# Side-chain replacements in a nanobody against a DOMON-like protein

The target is a DOMON-like domain-containing protein from unclassified Halobacteriovorax.

Target sequence: MTYSLIPFKRNETSLEVLASASIKTDLIELKYELSGPLESIMIPDEVSRDRKIGLWESTCFEFFLLDKNSSSYYEFNFSPSGMWNCFFFKKSGNELSESPCQISKFEVDKGANYFELVIHIDLNSLNQEFQNIDEFLVNLTAVLEKEKLSYWALSHGLEKPNFHDFKTYVEIKKVR

Starting nanobody, numbered sequentially like the target: EVQLVESGGGLVQAGGSLRLSCVASGIDDDLDRAAWYRQPPGNERDWVATILMGYTLLADSVKGRFTVSRDNAKNTLYLQMNSLEPEDTATYYCWDFFASIWGQGTLVTVSS

Modelled complex:
């Protein structure tokens, strides 16, 4: 399913931001696409596949994966530089940690008027309780850096951008 | 005008403690998504700690010694630094994710 992401402040722009997610038995497939005038957007060149904290300070694509029953969730950060991270927010005890995670595909393709990022996440590398869920609540988001950061998501609340607001998440059923 | 003001820096002997504050003004935001960074002399800015919706995450280099917290009523972010080492010498900055702004910084010097 492909979604058109919405900027929090609806400024006039010709930039289109698309994101898609598919959850299969063993695999989560993500794709993010930018179309339009990219010259003003900071898109860093590839550097490494290292994990890094703080990627949200610049252009960063994000995926949130929520277990409705426990209210525990993952946040994934993907930089065009190839750096990434995976955080687990455990509702019990309000715990946050960098989580084990295997990324089996991380591909960047870009030109003057387009950017594409394809990510495959090994679902079996996540916590065991997430491997047995058939329906997830998800969010697909982007932070885009021009002069300041702009916040793009499936939807937004009224007062401020908040990618952790579960009311903005959508259901995705695992495809067998 | 949106501003972040850090305070509480100073000179301290190794093994000592300091508490840094970051006060936000002019922001329609309660610092629920904010971070502490530091820039050692002659080096790049390094991430220290993050607070996200009441969750906290600390860099490995400061785990067990530093604590981050927030006072919602005062719109203030804190960094409690204990067991300070000379390697902690840096200018410490507050970052607000929503407003995408930095504070001016506060200098911490840890002497041996």
């Amino acid at each position: 399913m492909t979604y058109s992401l919405i900027p929090f402040k609806r400024n006039e722009t010709s930039l289109e931001v698309l994101a898609s997610a598919s959850i299969k038995t063993d695999l989560i497939e993500l794709k993010y696409e930018l179309s339009g005038p990219l010259e003003s957007i900071m898109i860093p060149d590839e550097v490494s596949r290292d994990r890094k904290i703080g990627l949200w300070e610049s252009t960063c694509f994000e995926f949130f994966l929520l277990d409705k029953n426990s209210s525990s969730y993952y946040e994934f950060n993907f930089s065009p530089s190839g750096m990434w991270n995976c955080f687990f927010f455990k509702k019990s005890g309000n715990e946050l940690s960098e989580s084990p995670c295997q990324i089996s595909k991380f591909e960047v393709d870009k030109g003057a008027n387009y950017f594409e990022l394809v990510i495959h996440i090994d679902l079996n590398s996540l916590n065991q309780e997430f491997q047995n869920i058939d329906e997830f609540l998800v969010n697909l988001t982007a932070v885009l850096e021009k002069e300041k950061l702009s916040y793009w998501a499936l939807s937004h609340g009224l007062e401020k951008p908040n990618f952790h607001d579960f009311k903005t998440y959508v259901e995705i059923k695992k495809v067998r | 005008e949106v501003q972040l003001v850090e305070s509480g820096g100073g000179l301290v002997q190794a093994g000592g403690s300091l508490r840094l504050s970051c006060v936000a003004s002019g922001i329609d935001d309660d610092l629920d998504r904010a971070a502490w960074y530091r820039q050692p002399p002659g080096n790049e800015r390094d991430w220290v700690a993050t607070i996200l919706m009441g969750y906290t995450l600390l860099a490995d280099s400061v785990k067990g010694r530093f604590t981050v917290s927030r006072d919602n009523a005062k719109n203030t972010l804190y960094l409690q630094m204990n067991s300070l080492e000379p390697e902690d010498t840096a200018t410490y900055y507050c970052w607000d994710f929503f407003a995408s702004i930095w504070g001016q910084g506060t200098l911490v010097t840890v002497s041996s």

Every structure and every effect on binding described here is predicted by computation, not measured.

## 1. Arg33 to Lys

The first candidate changes Arg33, in the binder's CDR1, to Lys. The starting design, which serves as the reference, has no reliable placement on the target, so the arginine has no known partners. The candidate scores about level with it and is not kept. Its placement is just as uncertain.

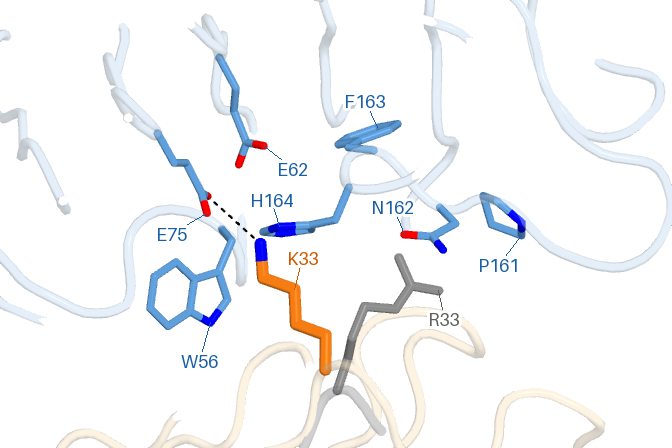
Arg33 to Lys is shown with target Trp56, Glu75 and His164, with the old side chain gray, the new one orange and target residues blue. These views use one predicted model apiece and draw its polar contacts as dashes; some don't hold up in repeat predictions, and the text doesn't count them.

## 2. Asp30 to Trp and Arg33 to Leu

Two charged CDR1 residues, neither with defined contacts, become hydrophobic. The calculation shows no real preference, and the reference stands. Trp30 only grazes target Lys160, and Leu33 finds no consistent partner.

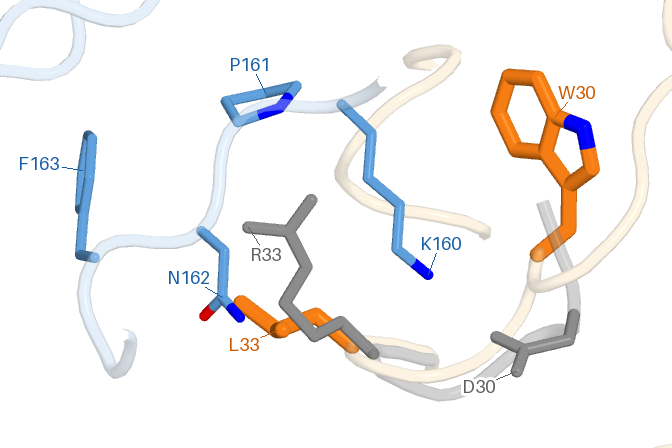
Asp30 to Trp and Arg33 to Leu are shown with target Lys160, Pro161, Asn162 and Phe163.

## 3. Leu57 to Glu and Ser100 to Ala

This candidate adds a negative charge to CDR2 and removes a hydroxyl from CDR3, again at positions without established contacts. It scores below the reference. Its placement remains unreliable, so contacts cannot explain the decline.

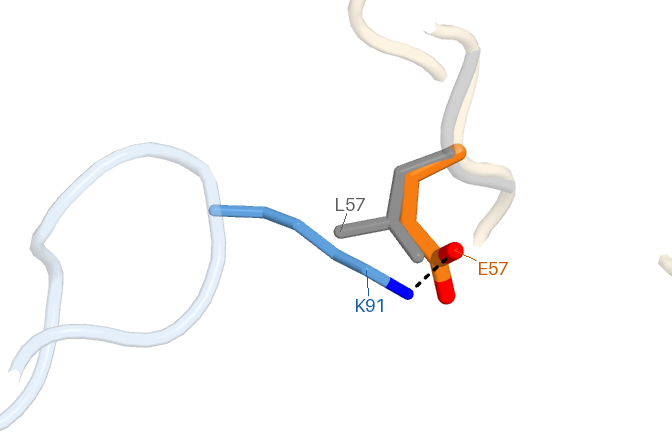
Leu57 to Glu is shown with target Lys91, with the old binder laid onto the new pose.

## 4. Arg33 to Trp and Tyr55 to Asn

An aromatic ring enters CDR1 and another leaves CDR2; neither old residue has a known partner. The pair is disfavored by the calculation. No dependable complex emerges, and the cost could lie with either replacement.

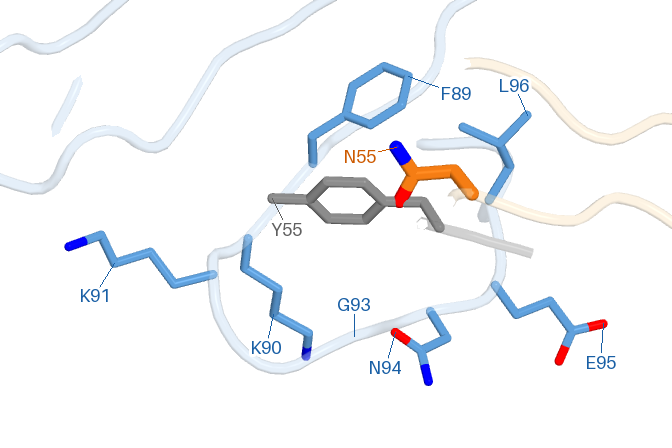
Tyr55 to Asn is shown with target Phe89, Lys90, Gly93 and Leu96.

## 5. Tyr55 to Arg and Ser100 to Tyr

Here the CDR2 tyrosine becomes a cation and the CDR3 serine becomes aromatic, with the original contacts still undefined. The candidate is expected to be a weaker binder, and it too lacks a trustworthy placement. Both candidates that remove Tyr55 fare worse, hinting that it matters, although each carries a second replacement.

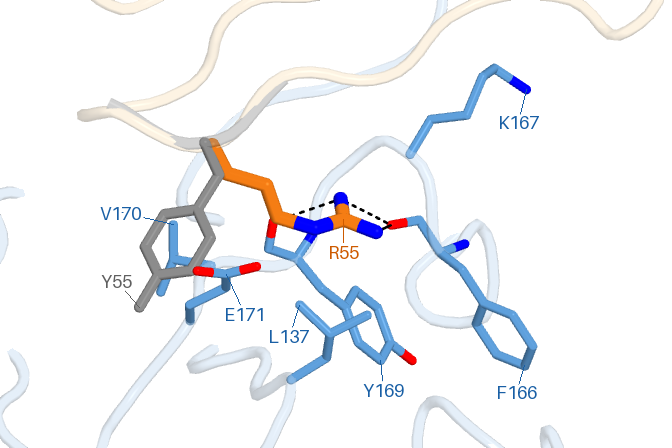
Tyr55 to Arg is shown with target Phe166, Lys167 and Tyr169, with the old binder laid onto the new pose.

## 6. Gly54 to Gln

Gly54 in CDR2, which has no assigned contacts, gains a neutral polar side chain. The candidate is predicted to bind much more tightly and becomes the reference.

The nanobody now has a defined position on the target, yet Gln54 only brushes target Lys91, Gly93 and Asn94. Such light contact hardly explains the gain. Glycine allows unusual backbone freedom, so replacing it may steady CDR2 in a shape that fits.

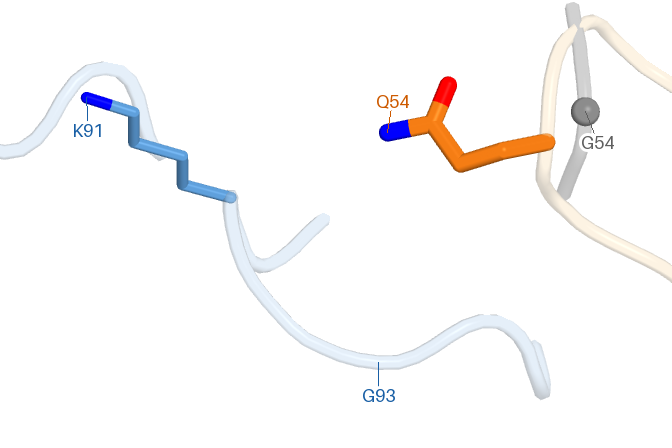
Gly54 to Gln is shown with target Lys91 and Gly93.

## 7. Leu31 to Phe, Asp32 to Tyr and Met53 to Leu

In CDR1, Leu31 has no persistent partner, while Asp32 forms a salt bridge with target Lys160. In CDR2, Met53 rests against target His164. With all three replaced, the candidate scores above the reference and takes its place.

Phe31 remains unengaged, and Leu53 keeps the His164 contact. Tyr32 lies against target Lys160 and Asn162 and hydrogen-bonds to the backbone of Pro161. Elsewhere, binder Trp102 meets target Glu57, while binder Phe97 leaves target Leu149. The tyrosine is a plausible source of the gain, but this comparison cannot separate the replacements.

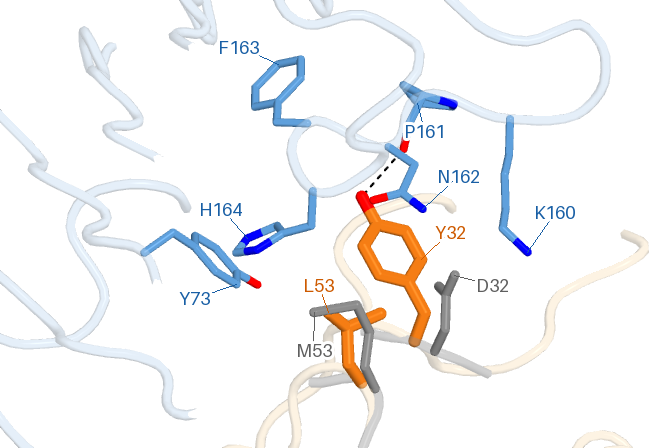
Asp32 to Tyr and Met53 to Leu are shown with target Lys160, Pro161, Asn162 and His164.

## 8. Arg33 to Tyr

In the current reference, Arg33 lies against target Trp56 and forms a salt bridge with target Glu75. Replacing it with Tyr is strongly disfavored by the calculation.

The ring still contacts Trp56, but the salt bridge is gone, and binder Trp102 loses target Glu57. The likely lesson is that packing alone is insufficient here: Glu75 needs a positive partner.

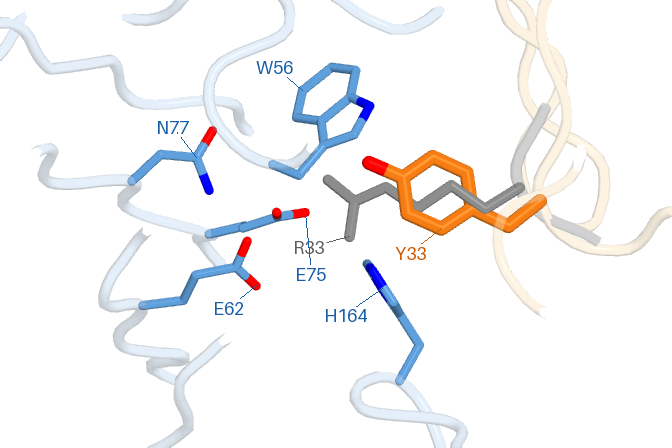
Arg33 to Tyr is shown with target Trp56, Glu62 and Glu75.

## 9. Phe98 to Ala and Ser100 to Met

In CDR3, Phe98 contacts target Lys160 and Pro161 and makes a backbone hydrogen bond to target Tyr151. Ser100 sits against target Leu149. The double replacement is predicted to bind far more weakly.

Ala98 retains only Lys160, and Met100 lies instead against Tyr151 and Pro161. Binder Phe97 gains Pro161 but loses target Trp56 and Val143, and binder Trp95 loses target Glu57. Moving bulk from one position to the other appears to unseat the loop.

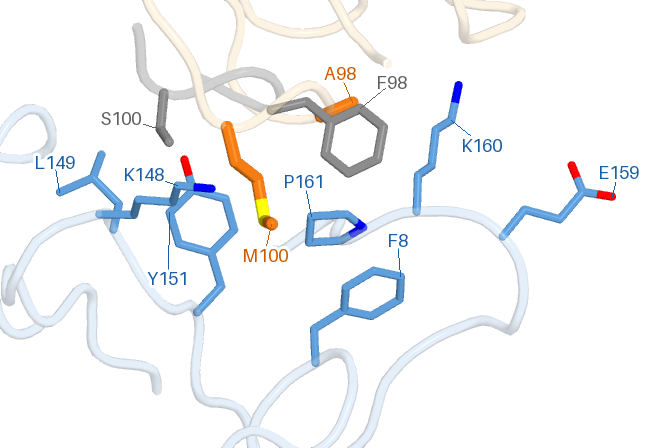
Phe98 to Ala and Ser100 to Met are shown with target Leu149, Tyr151, Lys160 and Pro161.

## 10. Tyr32 to Val

Tyr32, which engages the target loop from Lys160 to Asn162, gives way to a short branched side chain. The candidate scores below the reference. Val32 makes no lasting contact, probably because it lacks both the reach and the hydrogen-bonding group. This single replacement supports a real contribution from the tyrosine.

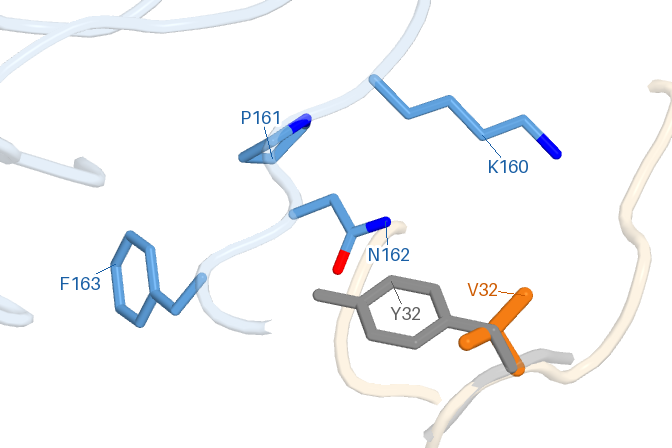
Tyr32 to Val is shown with target Lys160, Pro161 and Asn162.

## 11. Ser100 to Tyr

Ser100, beside target Leu149, is now changed to Tyr on its own. A weaker binder is expected.

Tyr100 touches target Glu145, Lys148 and Leu149 and hydrogen-bonds to Glu145. Binder Phe97 also gains Leu149, but binder Trp95 loses it, and binder Trp102 loses target Glu57. The ring may make its contacts at the expense of its neighbors' fit.

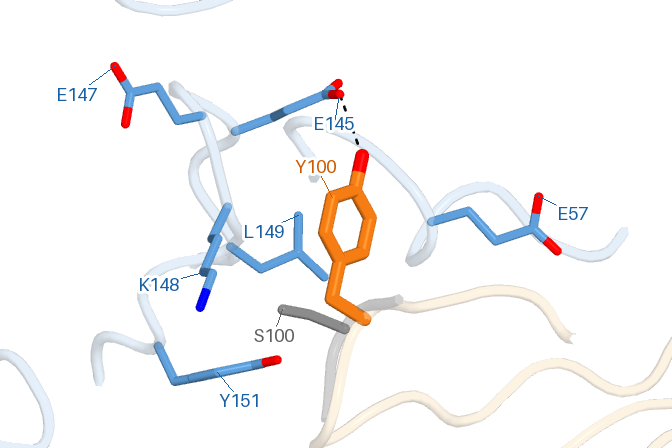
Ser100 to Tyr is shown with target Glu145, Lys148 and Leu149.

## 12. Arg33 to Leu and Leu52 to Phe

Arg33 pairs with target Trp56 and Glu75, while Leu52 in CDR2 contacts target Phe89 and His164. This candidate scores far below the reference.

Phe52 keeps the same partners, but Leu33 holds neither of the arginine's, and binder Trp102 again loses target Glu57. The missing charge is the likelier cause, although the larger ring may contribute. Leu33 seemed harmless in candidate 2, presumably because that reference had no settled interface to lose.

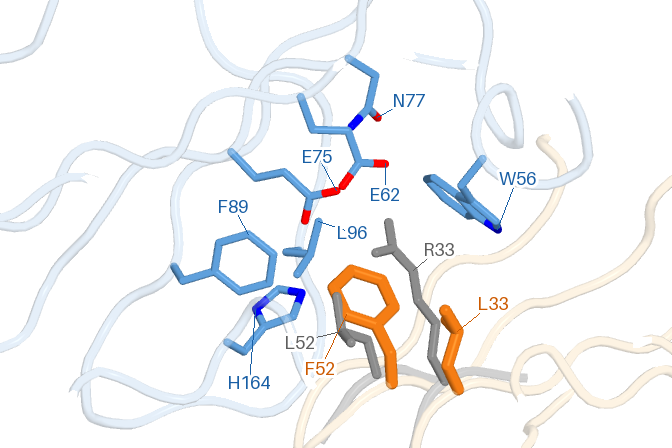
Arg33 to Leu and Leu52 to Phe are shown with target Trp56, Glu75, Phe89 and His164.

## 13. Arg33 to Lys

The replacement from candidate 1 returns, now with Arg33 engaging target Trp56 and Glu75. Tighter binding is predicted, and the candidate becomes the reference.

Lys33 preserves both the packing and the salt bridge, so the contacts do not explain its advantage; its slimmer tip may fit more easily. A replacement that makes no difference in one background can help in another.

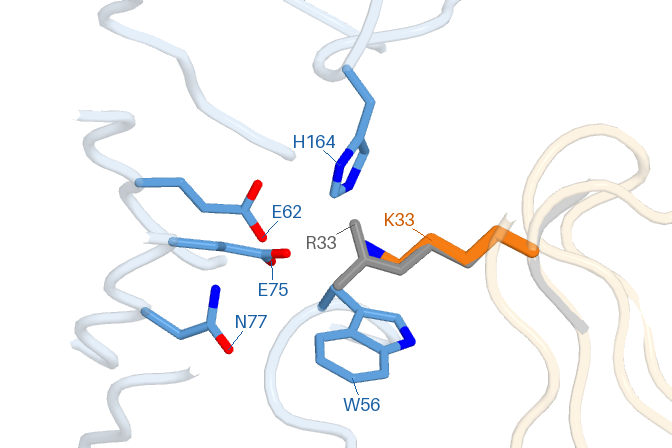
Arg33 to Lys is shown with target Trp56, Glu62 and Glu75.

## 14. Gln54 to Arg

Gln54, which skims target Lys90, Lys91, Gly93 and Asn94, is exchanged for a positive residue. The calculation strongly disfavors the change, and the nanobody no longer has a reliable placement. Repulsion from the two lysines is a reasonable inference, though the uncertain structure cannot confirm it.

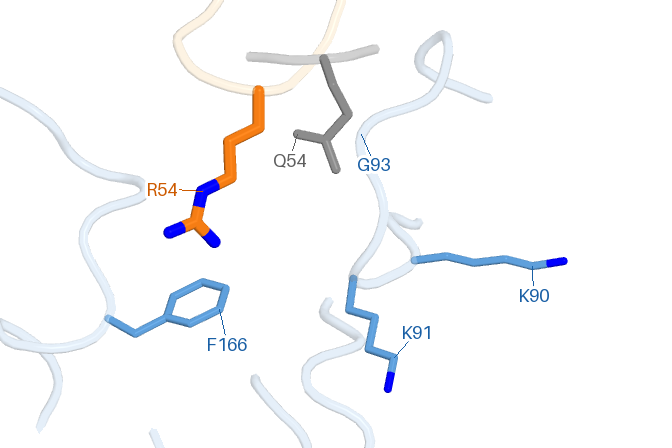
Gln54 to Arg is shown with target Lys90, Lys91 and Gly93.

## 15. Tyr32 to Phe and Phe98 to Leu

Both old residues contact the target's Lys160 loop. Tyr32 also hydrogen-bonds to the backbone of target Pro161, and the Phe98 backbone to target Tyr151. The candidate is expected to be a much weaker binder.

Both hydrogen bonds disappear, leaving Phe32 with only Asn162 and Leu98 with only Pro161. Binder Trp95 loses target Leu149, and binder Phe97 loses target Val143 and Phe163. The tyrosine hydroxyl may help hold this region together, but the two effects are confounded.

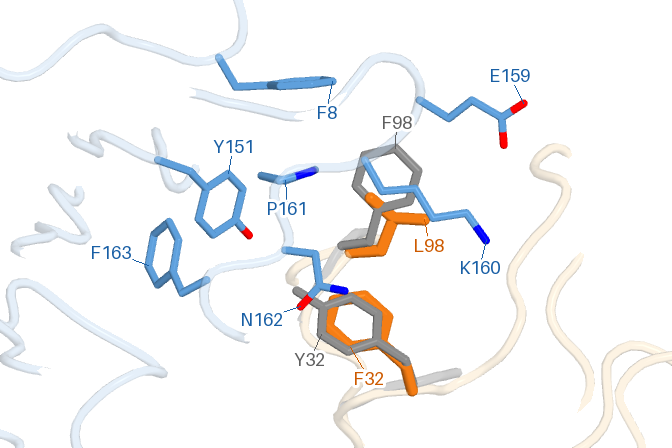
Tyr32 to Phe and Phe98 to Leu are shown with target Tyr151, Lys160, Pro161 and Asn162.

## 16. Thr50 to Leu

Thr50 in CDR2, lightly touching target Ile53 and Trp56, becomes larger and more hydrophobic. The predicted binding is essentially unchanged, so the threonine stays.

Leu50 sits more firmly against Trp56, and the backbone of binder Asp28 gains a hydrogen bond to target Lys160, while binder Tyr32 loses its contact with that lysine. These changes may offset one another.

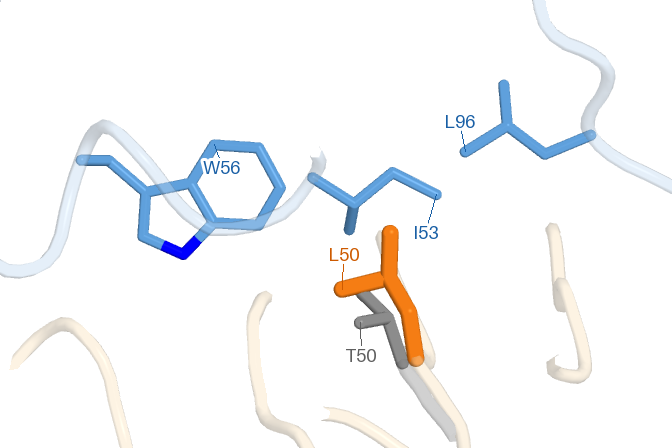
Thr50 to Leu is shown with target Ile53, Trp56 and Leu96.

## 17. Leu52 to Val and Phe98 to Leu

Leu52 rests on target Phe89 and His164. Phe98 contacts target Lys160 and Pro161, with its backbone bonded to target Tyr151. The candidate with both side chains reduced is favored by the calculation and becomes the reference.

Val52 and Leu98 keep all these interactions. Binder Tyr55 gains target Gly93 and Glu95, and binder Ser100 hydrogen-bonds to the backbone of target Leu149, while binder Leu57 loses target Ile53. Less bulk may let the loops settle closer, though neither replacement can be credited alone. Leu98 is evidently tolerated here, which points to Phe32, or its combination with Leu98, as the problem in candidate 15.

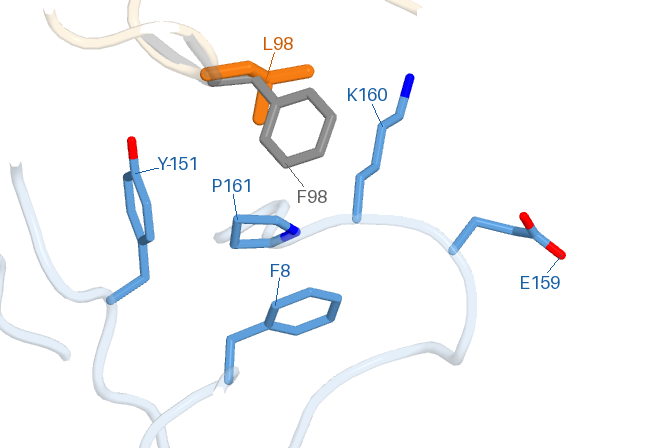
Phe98 to Leu is shown with target Tyr151, Lys160 and Pro161.

## The resulting design

Candidate 17 is the best overall. It carries Phe31, Tyr32, Lys33, Val52, Leu53, Gln54 and Leu98, has a confidently modelled interface, and is predicted to bind far more tightly than the starting design.

Final nanobody: EVQLVESGGGLVQAGGSLRLSCVASGIDDDFYKAAWYRQPPGNERDWVATIVLQYTLLADSVKGRFTVSRDNAKNTLYLQMNSLEPEDTATYYCWDFLASIWGQGTLVTVSS

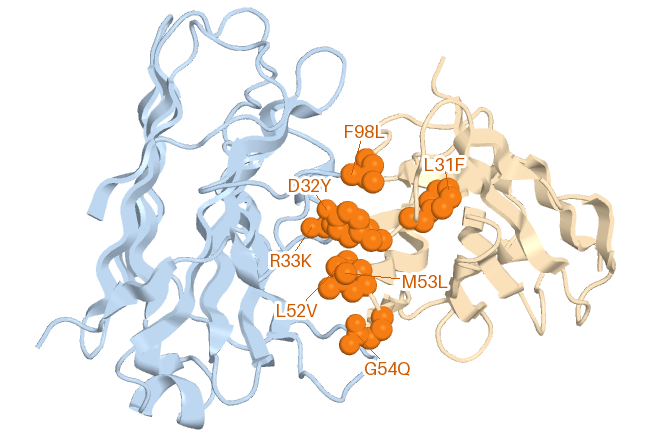
The whole final complex is shown with the target pale blue, the binder pale orange and side chains that differ from the start as orange spheres.

## What the predictions favor against this target

In CDR1, the predictions favor a positive side chain at binder position 33, Lys over Arg, to lie against target Trp56 and pair with Glu75. Position 32 suits Tyr, which offers both a ring and a hydrogen bond to the target's Lys160 loop. Binder Asp30 adds a salt bridge to that lysine.

In CDR2, modest aliphatic residues at 52 and 53 cover target His164, with Val52 also meeting Phe89. Position 54 favors neutral Gln over Gly or Arg. Binder Tyr55 spreads across the target segment from Phe89 to Leu96, and binder Thr56 pairs backbone to backbone with target Asn94 and Leu96.

In CDR3, binder Trp95 and Phe97 lie against target Trp56 and Leu149, although neither has been varied. Position 98 suits a substantial hydrophobic residue, Leu or Phe, and position 100 suits Ser. The framework also contributes untested contacts: binder Tyr37 with target Glu57, Trp47 with target Ile53, and Lys63 with target Glu95.

Once the nanobody is seated, the predictions argue against removing the charge at 33, placing a cation at 54, giving up Tyr32, or adding bulk at 100.